Editing an antibody Fv against human Cadherin-23

The target was a cadherin domain of human Cadherin-23: SNASYEAAILENLALGTEIVRVQAYSIDNLNQITYRFNAYTSTQAKALFKIDAITGVITVQGLVDREKGDFYTLTVVADDGGPKVDSTVKVYITVLDENDNSPRF

The starting Fv, with its heavy and light chains each numbered sequentially, was: VH: EVQLVQSGAEVKKPGSSVKVSCKASGGTFSDYAISWVRQAPGQGLEWMGGISLFIGTINYAQKFQGRVTITADESTSTAYMELSSLRSEDTAVYYCARRPPGDKARSEYSWGQGTLVTVSS VL: NFMLTQPHSVSESPGKTVTISCTRSSGDVRVGIFYWYQQRPGSAPTTVIYRNFYRPSGVPDRFSGSIDSSSNSASLTISGLKTEDEADYYCQSNGFSPQRMVFGGGTKLTVL

The two are predicted to dock like this:
């Protein structure tokens, strides 16, 4: 199992809409943490979602269409500028379907 | 299935502290995000704070900052909430709740059974 | 961050339909995971809706959740009201960190 964040969204969100915030801490609390998606994050996911390198805020930058994809994994690298191994965390984004809750009699 | 079992009811005097435990079973405890929620008699549900074991962060509601301490012991799969400088208005049922994991099918919070803390002279 | 606002009370007759709103003060309601809890007097809260729309096992299908982007709110709808539905109802959403929960103030449903 891996450490993760989770967000659930509906489609047709306005560009720039905030989805989730990733937060990491420097060992000495003096270094600025920067955030990026790494190579494990798909090209499709990078086209739809953007992470702010300073704040860790993930926003929508493309049109989310559930028929083209209903689940995304973002692999976020938190980099403190040191020579050591960077920390990573996964962010799971589910595009919910309002019709999945069909009545059952 | 994740289950959360809390410590038993306590009667406390004003000015003292209480420490409520929340023992988890099922799943992988190091992946948990645990929240503490209370409900005073006749009042609504109130988030007090929580701990994310997978990102290593603790957050407190501003109302409780300075009085609440949240910790966890991974070796026993147990989270703790300690509330100090107790007052009569801290009389409440205290709950722990575990946020469902993002990559798992079931997405309900798991709730502890609640711990009644009574603060009386 | 944001707040969730619910009406303090609602009432309706048996057999009718009631809708309880949960209005998000800022940020888009379509970005969120909403949960609804039922609490009868003297009892612990129980989940009636999770992840906006879904019912746990044992919750009747007359309970449903919805999202209204125009009012920026989540809603719980109970059709075919029964006297046993008389309870307090709370909405809850996730905050931005995994451990944060945001609760609405609760709604007292009276079935007359």
């Amino acid at each position: 199992s891996n450490a993760s964040y989770e967000a659930a969204i509906l489609e047709n969100l306005a560009l720039g809409t905030e989805i989730v915030r990733v937060q990491a801490y420097s060992i000495d609390n003096l270094n600025q943490i920067t955030y990026r998606f790494n190579a494990y994050t798909s090209t499709q996911a990078k086209a739809l979602f953007k992470i702010d390198a300073i704040t860790g805020v993930i926003t929508v930058q493309g049109l989310v269409d559930r028929e083209k994809g209903d689940f995304y994994t973002l692999t976020v690298v938190a980099d403190d500028g040191g020579p050591k191994v960077d920390s990573t965390v996964k962010v799971y984004i589910t595009v919910l379907d309002e019709n999945d809750n069909s009545p059952r009699f | 299935e994740v289950q959360l079992v809390q410590s038993g009811a306590e009667v406390k005097k004003p000015g003292s502290s209480v420490k409520v435990s929340c023992k988890a079973s099922g799943g992988t405890f190091s992946d948990y995000a645990i929240s503490w929620v209370r409900q005073a008699p006749g009042q609504g549900l109130e988030w007090m704070g929580g701990i994310s074991l997978f990102i290593g962060t603790i957050n407190y509601a501003q109302k409780f900052q300075g009085r609440v301490t949240i910790t966890a012991d991974e070796s026993t799969s147990t989270a703790y909430m300690e509330l100090s400088s107790l007052r009569s208005e801290d009389t409440a049922v205290y709950y722990c709740a575990r946020r469902p994991p993002g990559d798992k099918a079931r997405s309900e919070y798991s709730w502890g059974q609640g711990t009644l803390v009574t603060v009386s002279s | 961050n944001f707040m969730l606002t619910q009406p303090h009370s609602v009432s309706e007759s048996p057999g009718k339909t009631v809708t309880i709103s949960c209005t998000r003060s800022s940020g888009d309601v379509r970005v969120g995971i909403f949960y609804w809890y039922q609490q009868r007097p003297g009892s612990a809260p129980t989940t009636v809706i999770y992840r906006n729309f879904y019912r746990p096992s044992g919750v009747p299908d007359r309970f449903s959740g919805s999202i209204d982007s125009s009012s920026n709110s989540a809603s719980l709808t109970i059709s075919g009201l029964k006297t046993e539905d008389e309870a307090d109802y709370y909405c809850q959403s996730n905050g931005f960190s995994p451990q944060r929960m945001v609760f609405g103030g609760g709604t007292k449903l009276t079935v007359l």

All structures and binding effects described here came from computation, not measurement.

Step 1. If heavy Lys104→Arg and light Gln99→Arg were made, binding was predicted to be far better. Neither old residue had touched the target steadily. Heavy Arg104 now formed a salt bridge with target Asp70 and leaned on target Thr94. The pose shifted, and both light Arg99 and the existing heavy Arg99 paired with target Glu6. Matching these acidic residues plausibly helped, and the variant became the parent.

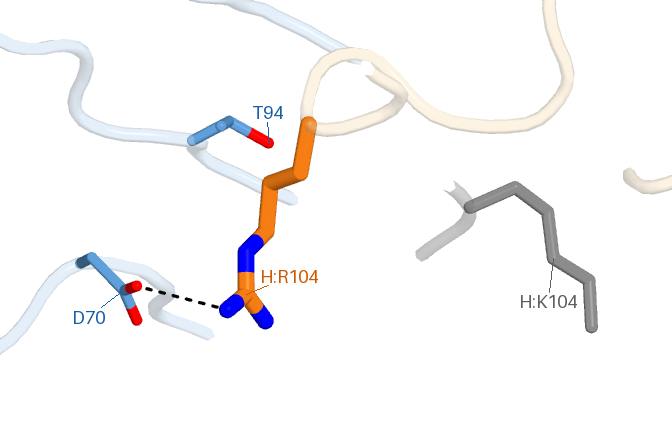
Heavy Lys104→Arg (old side chain gray, new orange) beside target Asp70 and Thr94 (blue), with the old binder overlaid on the new pose. Here and below, any dashes link polar atoms that lie close in one sampled model; the discussion ignores those that don't recur across predictions.

Step 2. The heavy Gly102→Leu, light Tyr54→Glu variant's predicted engagement with the target faded. Heavy Leu102 only grazed target Glu6, where glycine had made no steady contact. Light 54 exchanged a faint touch on target Asp97 for a salt bridge with target Arg104. However, heavy Arg104 lost its bridge to target Asp70, and light Arg51 approached target Arg104, possibly causing repulsion. The parent stayed.

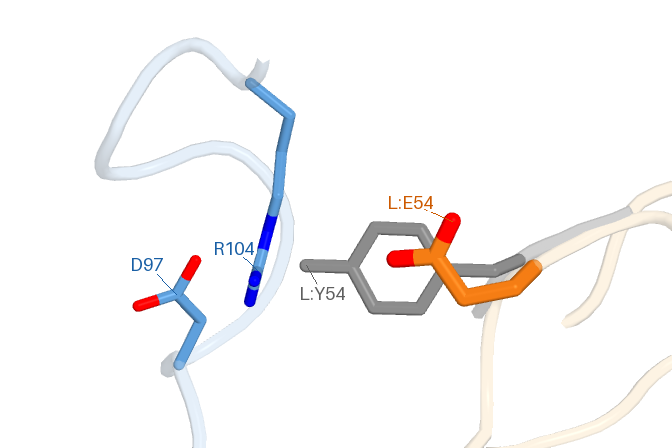
Light Tyr54→Glu beside target Asp97 and Arg104.

Step 3. With heavy Arg99→Asn and light Ile33→Trp, the binder was expected to bind far less tightly. In the parent, heavy Arg99 paired with target Glu6, and light Ile33 rested against target Ala8 and Leu96. The variant could not be placed reliably, so lost charge and excess bulk were only possible explanations. Both edits were dropped.

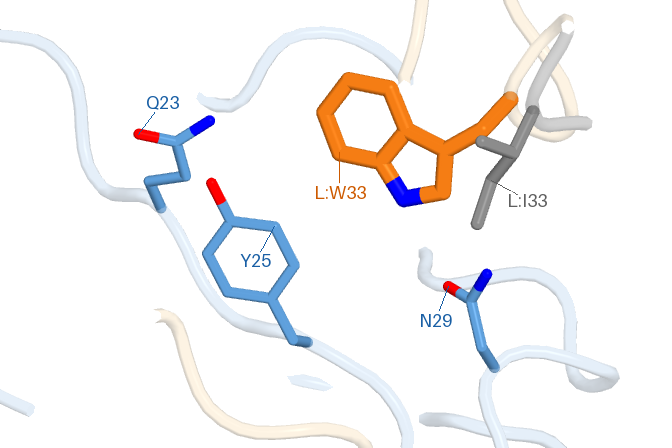
Light Ile33→Trp in overlay, with target Gln23, Tyr25 and Asn29.

Step 4. Owing to heavy Ile58→Leu and light Arg99→Gln, the modelled complex weakened greatly, leaving no dependable pose. Heavy Ile58 had made no steady contact, whereas light Arg99 had formed a salt bridge with target Glu6. Removing that charge seemed the likelier cause, although it was not tested alone. The parent was kept.

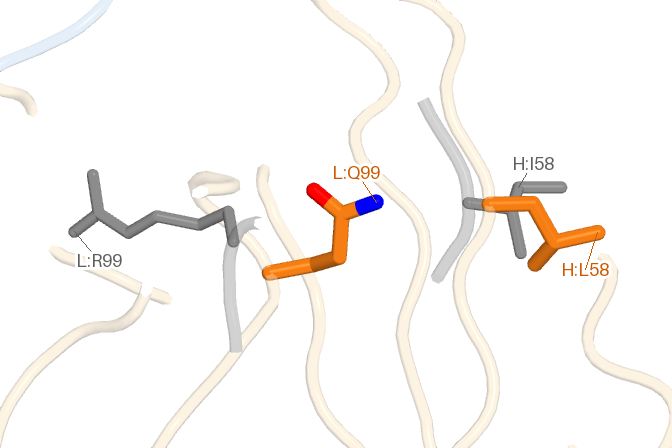
Light Arg99→Gln and heavy Ile58→Leu, with the old binder overlaid on the new pose.

Step 5. Heavy Arg104→Ile and light Ser97→Pro were assessed, and the verdict was a large predicted loss. Isoleucine could not reproduce the salt bridge to target Asp70, and proline lacked serine's hydrogen-bond donors, which may have cost the bond to the backbone of target Arg21. The variant's placement was uncertain, and it was discarded.

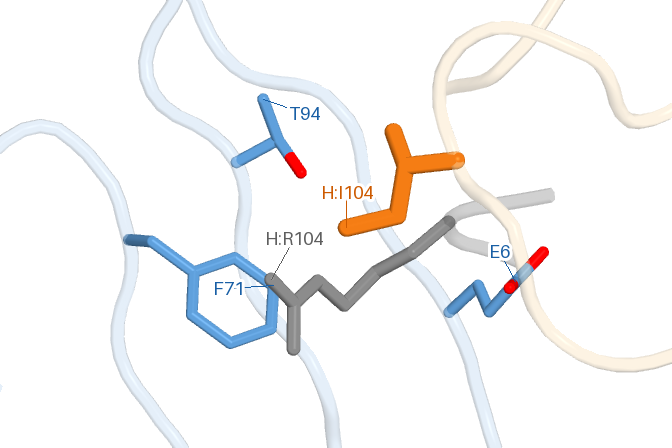
Heavy Arg104→Ile in overlay, with target Glu6, Phe71 and Thr94.

Step 6. If heavy Ile55→Leu and light Gly95→Leu were made, binding was predicted to be far poorer. Heavy Ile55 had lain against target Ser4 and Glu6, while light Gly95 had no steady partner. Replacing glycine might have crowded or distorted CDR-L3, but without a trustworthy pose the contacts offered no explanation. The parent remained.

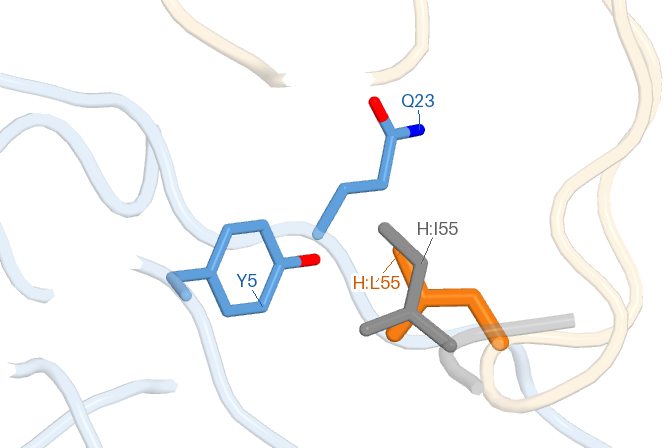
Heavy Ile55→Leu in overlay, with target Tyr5 and Gln23.

Step 7. The light Phe96→Met, light Ser97→Trp variant's computed engagement fell sharply. Light Phe96 had covered target Glu6, Ala7, Ala8 and Val20, while light Ser97 held the backbone of target Arg21. A flat ring followed by a small polar residue may have fitted these strands better than a flexible chain and a bulky indole. No reliable pose emerged, and neither edit was kept.

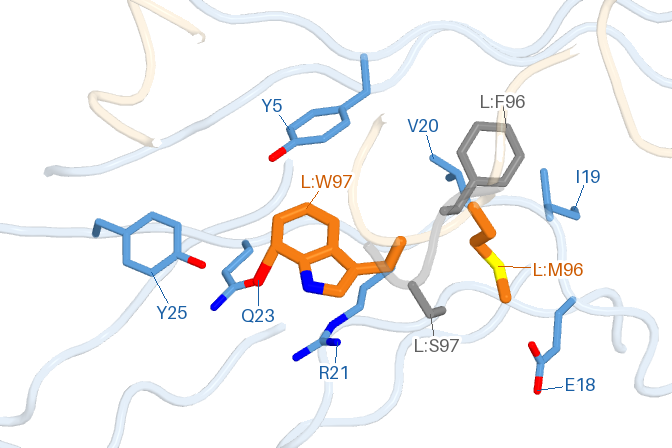
Light Phe96→Met and Ser97→Trp in overlay, with target residues including Tyr5, Val20 and Arg21.

Step 8. With light Phe53→His and light Arg99→Lys, the binder was expected to bind less tightly. Light 53 traded contact with target Asn99 for hydrogen bonds to target Asn101 and the backbone of target Asp100. Light Lys99 preserved the bridge to target Glu6. These local contacts did not explain the loss, though heavy Arg104 also came near the like-charged target Arg104. The parent stayed.

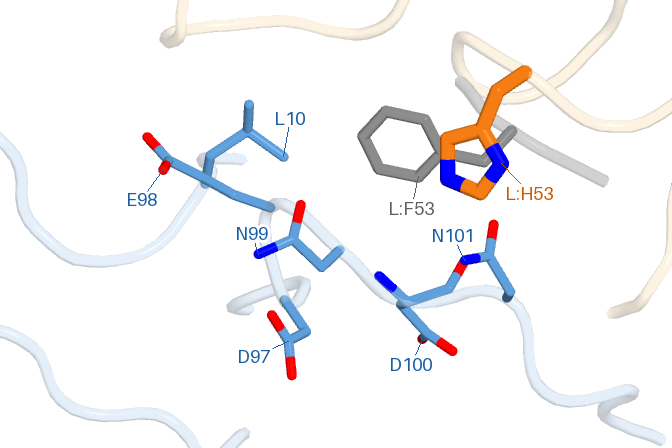
Light Phe53→His beside target Leu10 and Asp97 through Asn101.

Step 9. Owing to heavy Thr57→Val and heavy Asp103→Val, the complex was predicted to weaken greatly. Heavy Thr57 had only brushed target Ser4. Heavy Asp103 had touched target Ala8 and Thr94 while sitting near the similarly negative target Glu6. Relieving that repulsion might have seemed useful, but aspartate perhaps supported the shape of CDR-H3. The new pose was too uncertain to tell, and the edits were dropped.

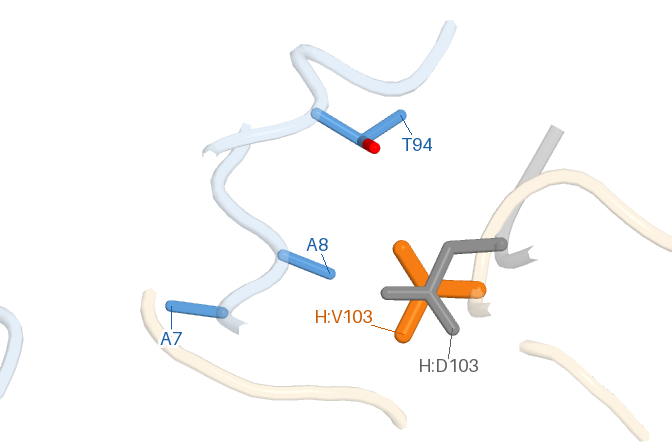
Heavy Asp103→Val beside target Ala7, Ala8 and Thr94.

Step 10. For heavy Arg99→Tyr and light Arg30→Met, the computed verdict was a large loss. Tyrosine removed the charge facing target Glu6, as asparagine had in step 3. Light Arg30 had lain against target Leu10 and Leu13 and hydrogen-bonded to the target backbone at Leu10 and Asn12. Either edit could have been responsible. The variant had no credible placement and was set aside.

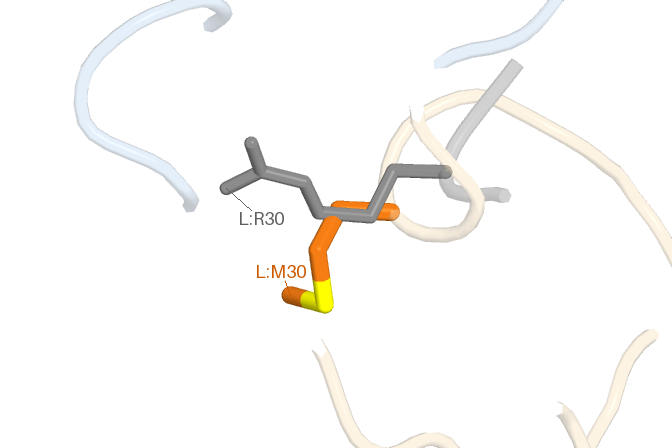
Light Arg30→Met, with the old binder overlaid on the new pose.

Step 11. If heavy Asp103→Thr and light Phe53→His were made, binding was expected to be far poorer. The parent's contacts with target Ala8, Thr94 and Asn99 could not be followed into the uncertain new pose. Even a polar replacement for heavy Asp103 accompanied a loss, but light His53 had also appeared in an earlier one. The parent was retained.

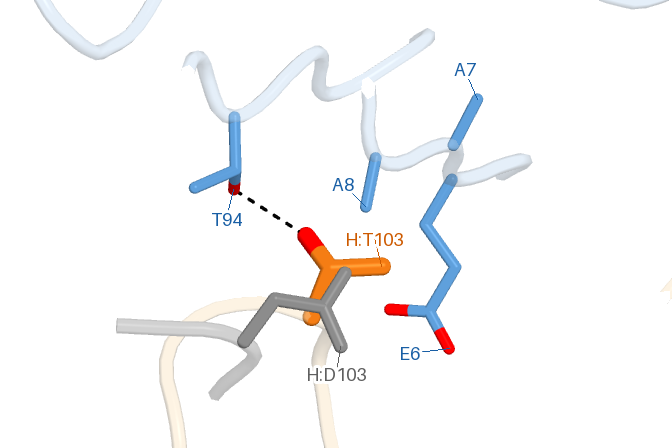
Heavy Asp103→Thr beside target Glu6, Ala7, Ala8 and Thr94.

Step 12. The heavy Ile55→Leu, light Asn52→Tyr variant's predicted engagement intensified. Heavy Leu55 kept contact with target Ser4 and Glu6 and also reached target Tyr92. Light Tyr52 settled against target Leu10, which asparagine had merely skimmed, and light Arg30 gained a hydrogen bond to the backbone of target Glu11. Fuller nonpolar packing probably helped. The result also pointed toward light Gly95→Leu as the trouble in step 6. This variant became the parent.

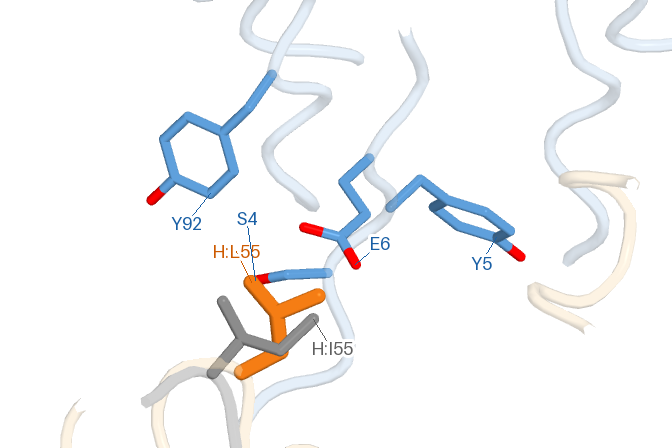
Heavy Ile55→Leu beside target Ser4, Tyr5, Glu6 and Tyr92.

Step 13. With heavy Leu55→Asp and light Arg51→Tyr, the binder was expected to bind far less tightly. Aspartate put a negative charge where leucine had met target Ser4, Glu6 and Tyr92, plausibly repelling the glutamate. Tyrosine may also have disturbed light 51's contact with target Leu96. No dependable pose resulted, and the parent stayed.

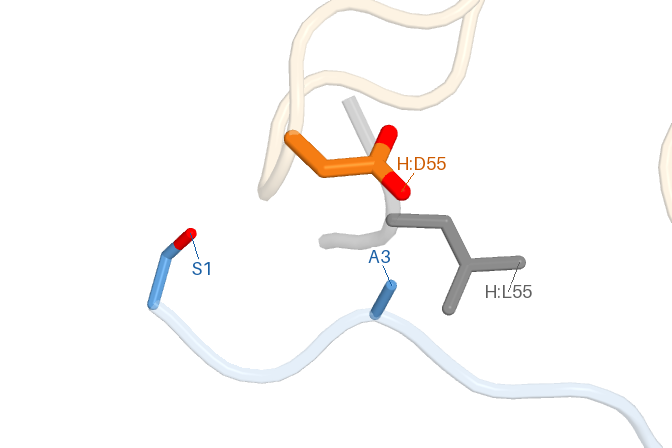
Heavy Leu55→Asp in overlay, with target Ser1 and Ala3.

Step 14. Owing to heavy Gly102→Leu and light Tyr54→Glu, the modelled complex strengthened. Heavy Leu102 kept glycine's backbone hydrogen bond to target Thr94 and added packing against target Glu6 and Ala7. Light 54 lost its faint touch on target Asp97, while light Val31 reached target Ile19 and light Tyr52 reached target Leu96. The same pair had lost in step 2, suggesting that this parent seated the leucine better. Both edits were carried forward.

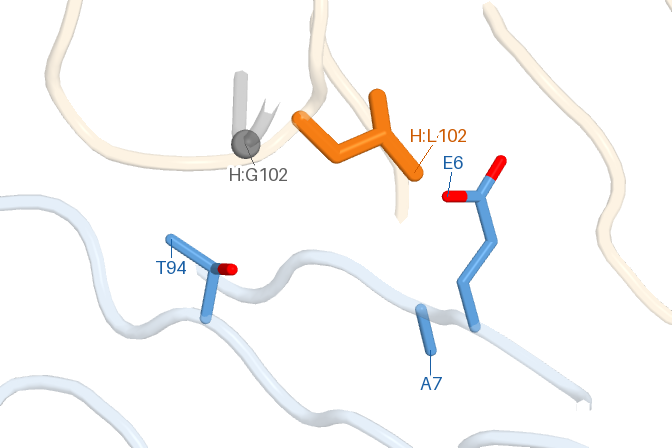
Heavy Gly102→Leu beside target Glu6, Ala7 and Thr94.

Step 15. Heavy Leu102→Gly and light Arg99→Gln were assessed, and the verdict was a large predicted loss. Glycine replaced leucine's contacts with just a backbone hydrogen bond to target Glu6. Light 99 lost its already slight touch on that glutamate, and heavy Leu55 and light Phe96 also came away from it. Looser packing there may have caused the loss, and the parent was kept.

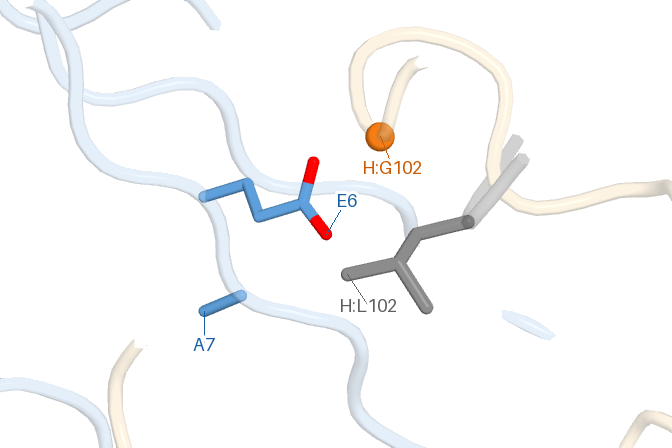
Heavy Leu102→Gly beside target Glu6 and Ala7.

Step 16. If heavy Thr57→Ile and light Glu54→Lys were made, binding was predicted to be slightly better. Heavy 57 touched target Ala3 both before and after. Light Lys54 formed a salt bridge with target Asp100 where glutamate had no steady partner, so a positive charge apparently suited this acidic loop. Light Ile67 also gained contact with target Leu10. The variant became the parent.

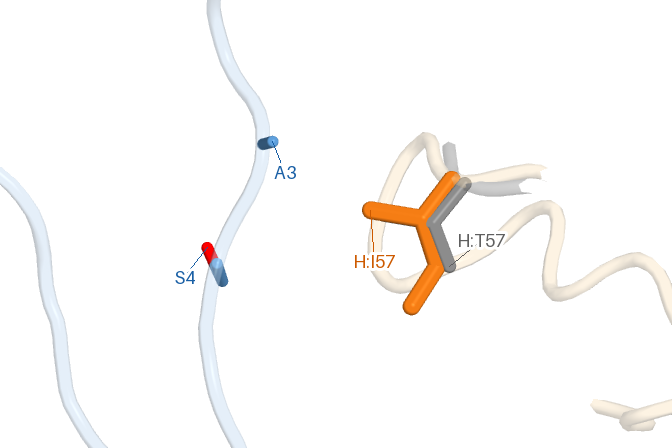
Heavy Thr57→Ile beside target Ala3 and Ser4.

Step 17. The light Tyr52→Asn, light Lys54→Tyr variant's predicted engagement faded sharply. These reversions removed the ring lying against target Leu10 and Leu96 and the charge paired with target Asp100. Either loss could have mattered, and the variant could not be positioned reliably. It was discarded.

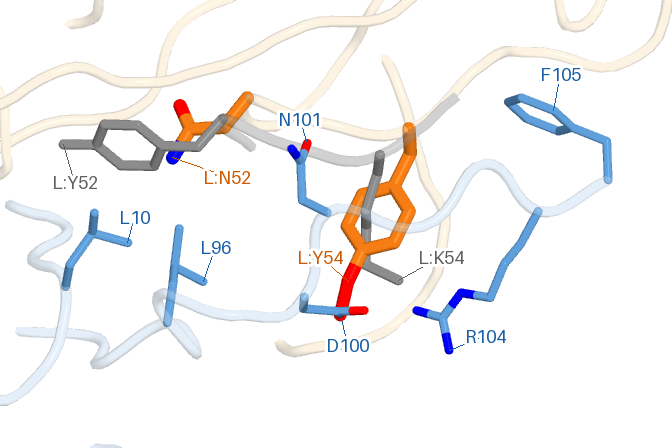
Light Lys54→Tyr and Tyr52→Asn, with target residues including Leu10, Leu96 and Asp100.

The best design was the parent from step 16, predicted to bind far better than the start, with a confidently modelled interface. It carried heavy Ile55→Leu, Thr57→Ile, Gly102→Leu and Lys104→Arg, together with light Asn52→Tyr, Tyr54→Lys and Gln99→Arg.

Its sequence was: VH: EVQLVQSGAEVKKPGSSVKVSCKASGGTFSDYAISWVRQAPGQGLEWMGGISLFLGIINYAQKFQGRVTITADESTSTAYMELSSLRSEDTAVYYCARRPPLDRARSEYSWGQGTLVTVSS VL: NFMLTQPHSVSESPGKTVTISCTRSSGDVRVGIFYWYQQRPGSAPTTVIYRYFKRPSGVPDRFSGSIDSSSNSASLTISGLKTEDEADYYCQSNGFSPRRMVFGGGTKLTVL

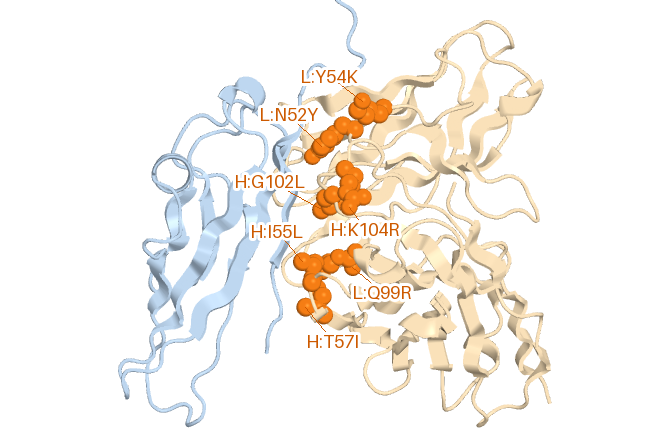
The whole final complex, with the target pale blue, the binder pale orange and side chains that differ from the start as orange spheres.

For this target, the predictions favored nonpolar packing combined with positive charges facing acidic residues, although paired edits left individual contributions uncertain. Leucines at heavy 55 and 102 and an aromatic ring at light 96 covered the target from Ser4 to Ala8. Light Ile33, Tyr52 and Phe53 covered the patch around target Leu10 and Leu96, while light Arg30, Gly32 and Ser97 hydrogen-bonded to the target backbone. Heavy Arg99 and light Lys54 met target Glu6 and Asp100, respectively. Arginines at heavy 104 and light 99 were also favored, though neither held a steady contact in the final model.

The predictions disfavored variants that removed those positive charges, put an acid at heavy 55, replaced heavy Asp103, or added bulk at light 33, 95 or 97. They also showed that edits disfavored on one parent could be favored on another.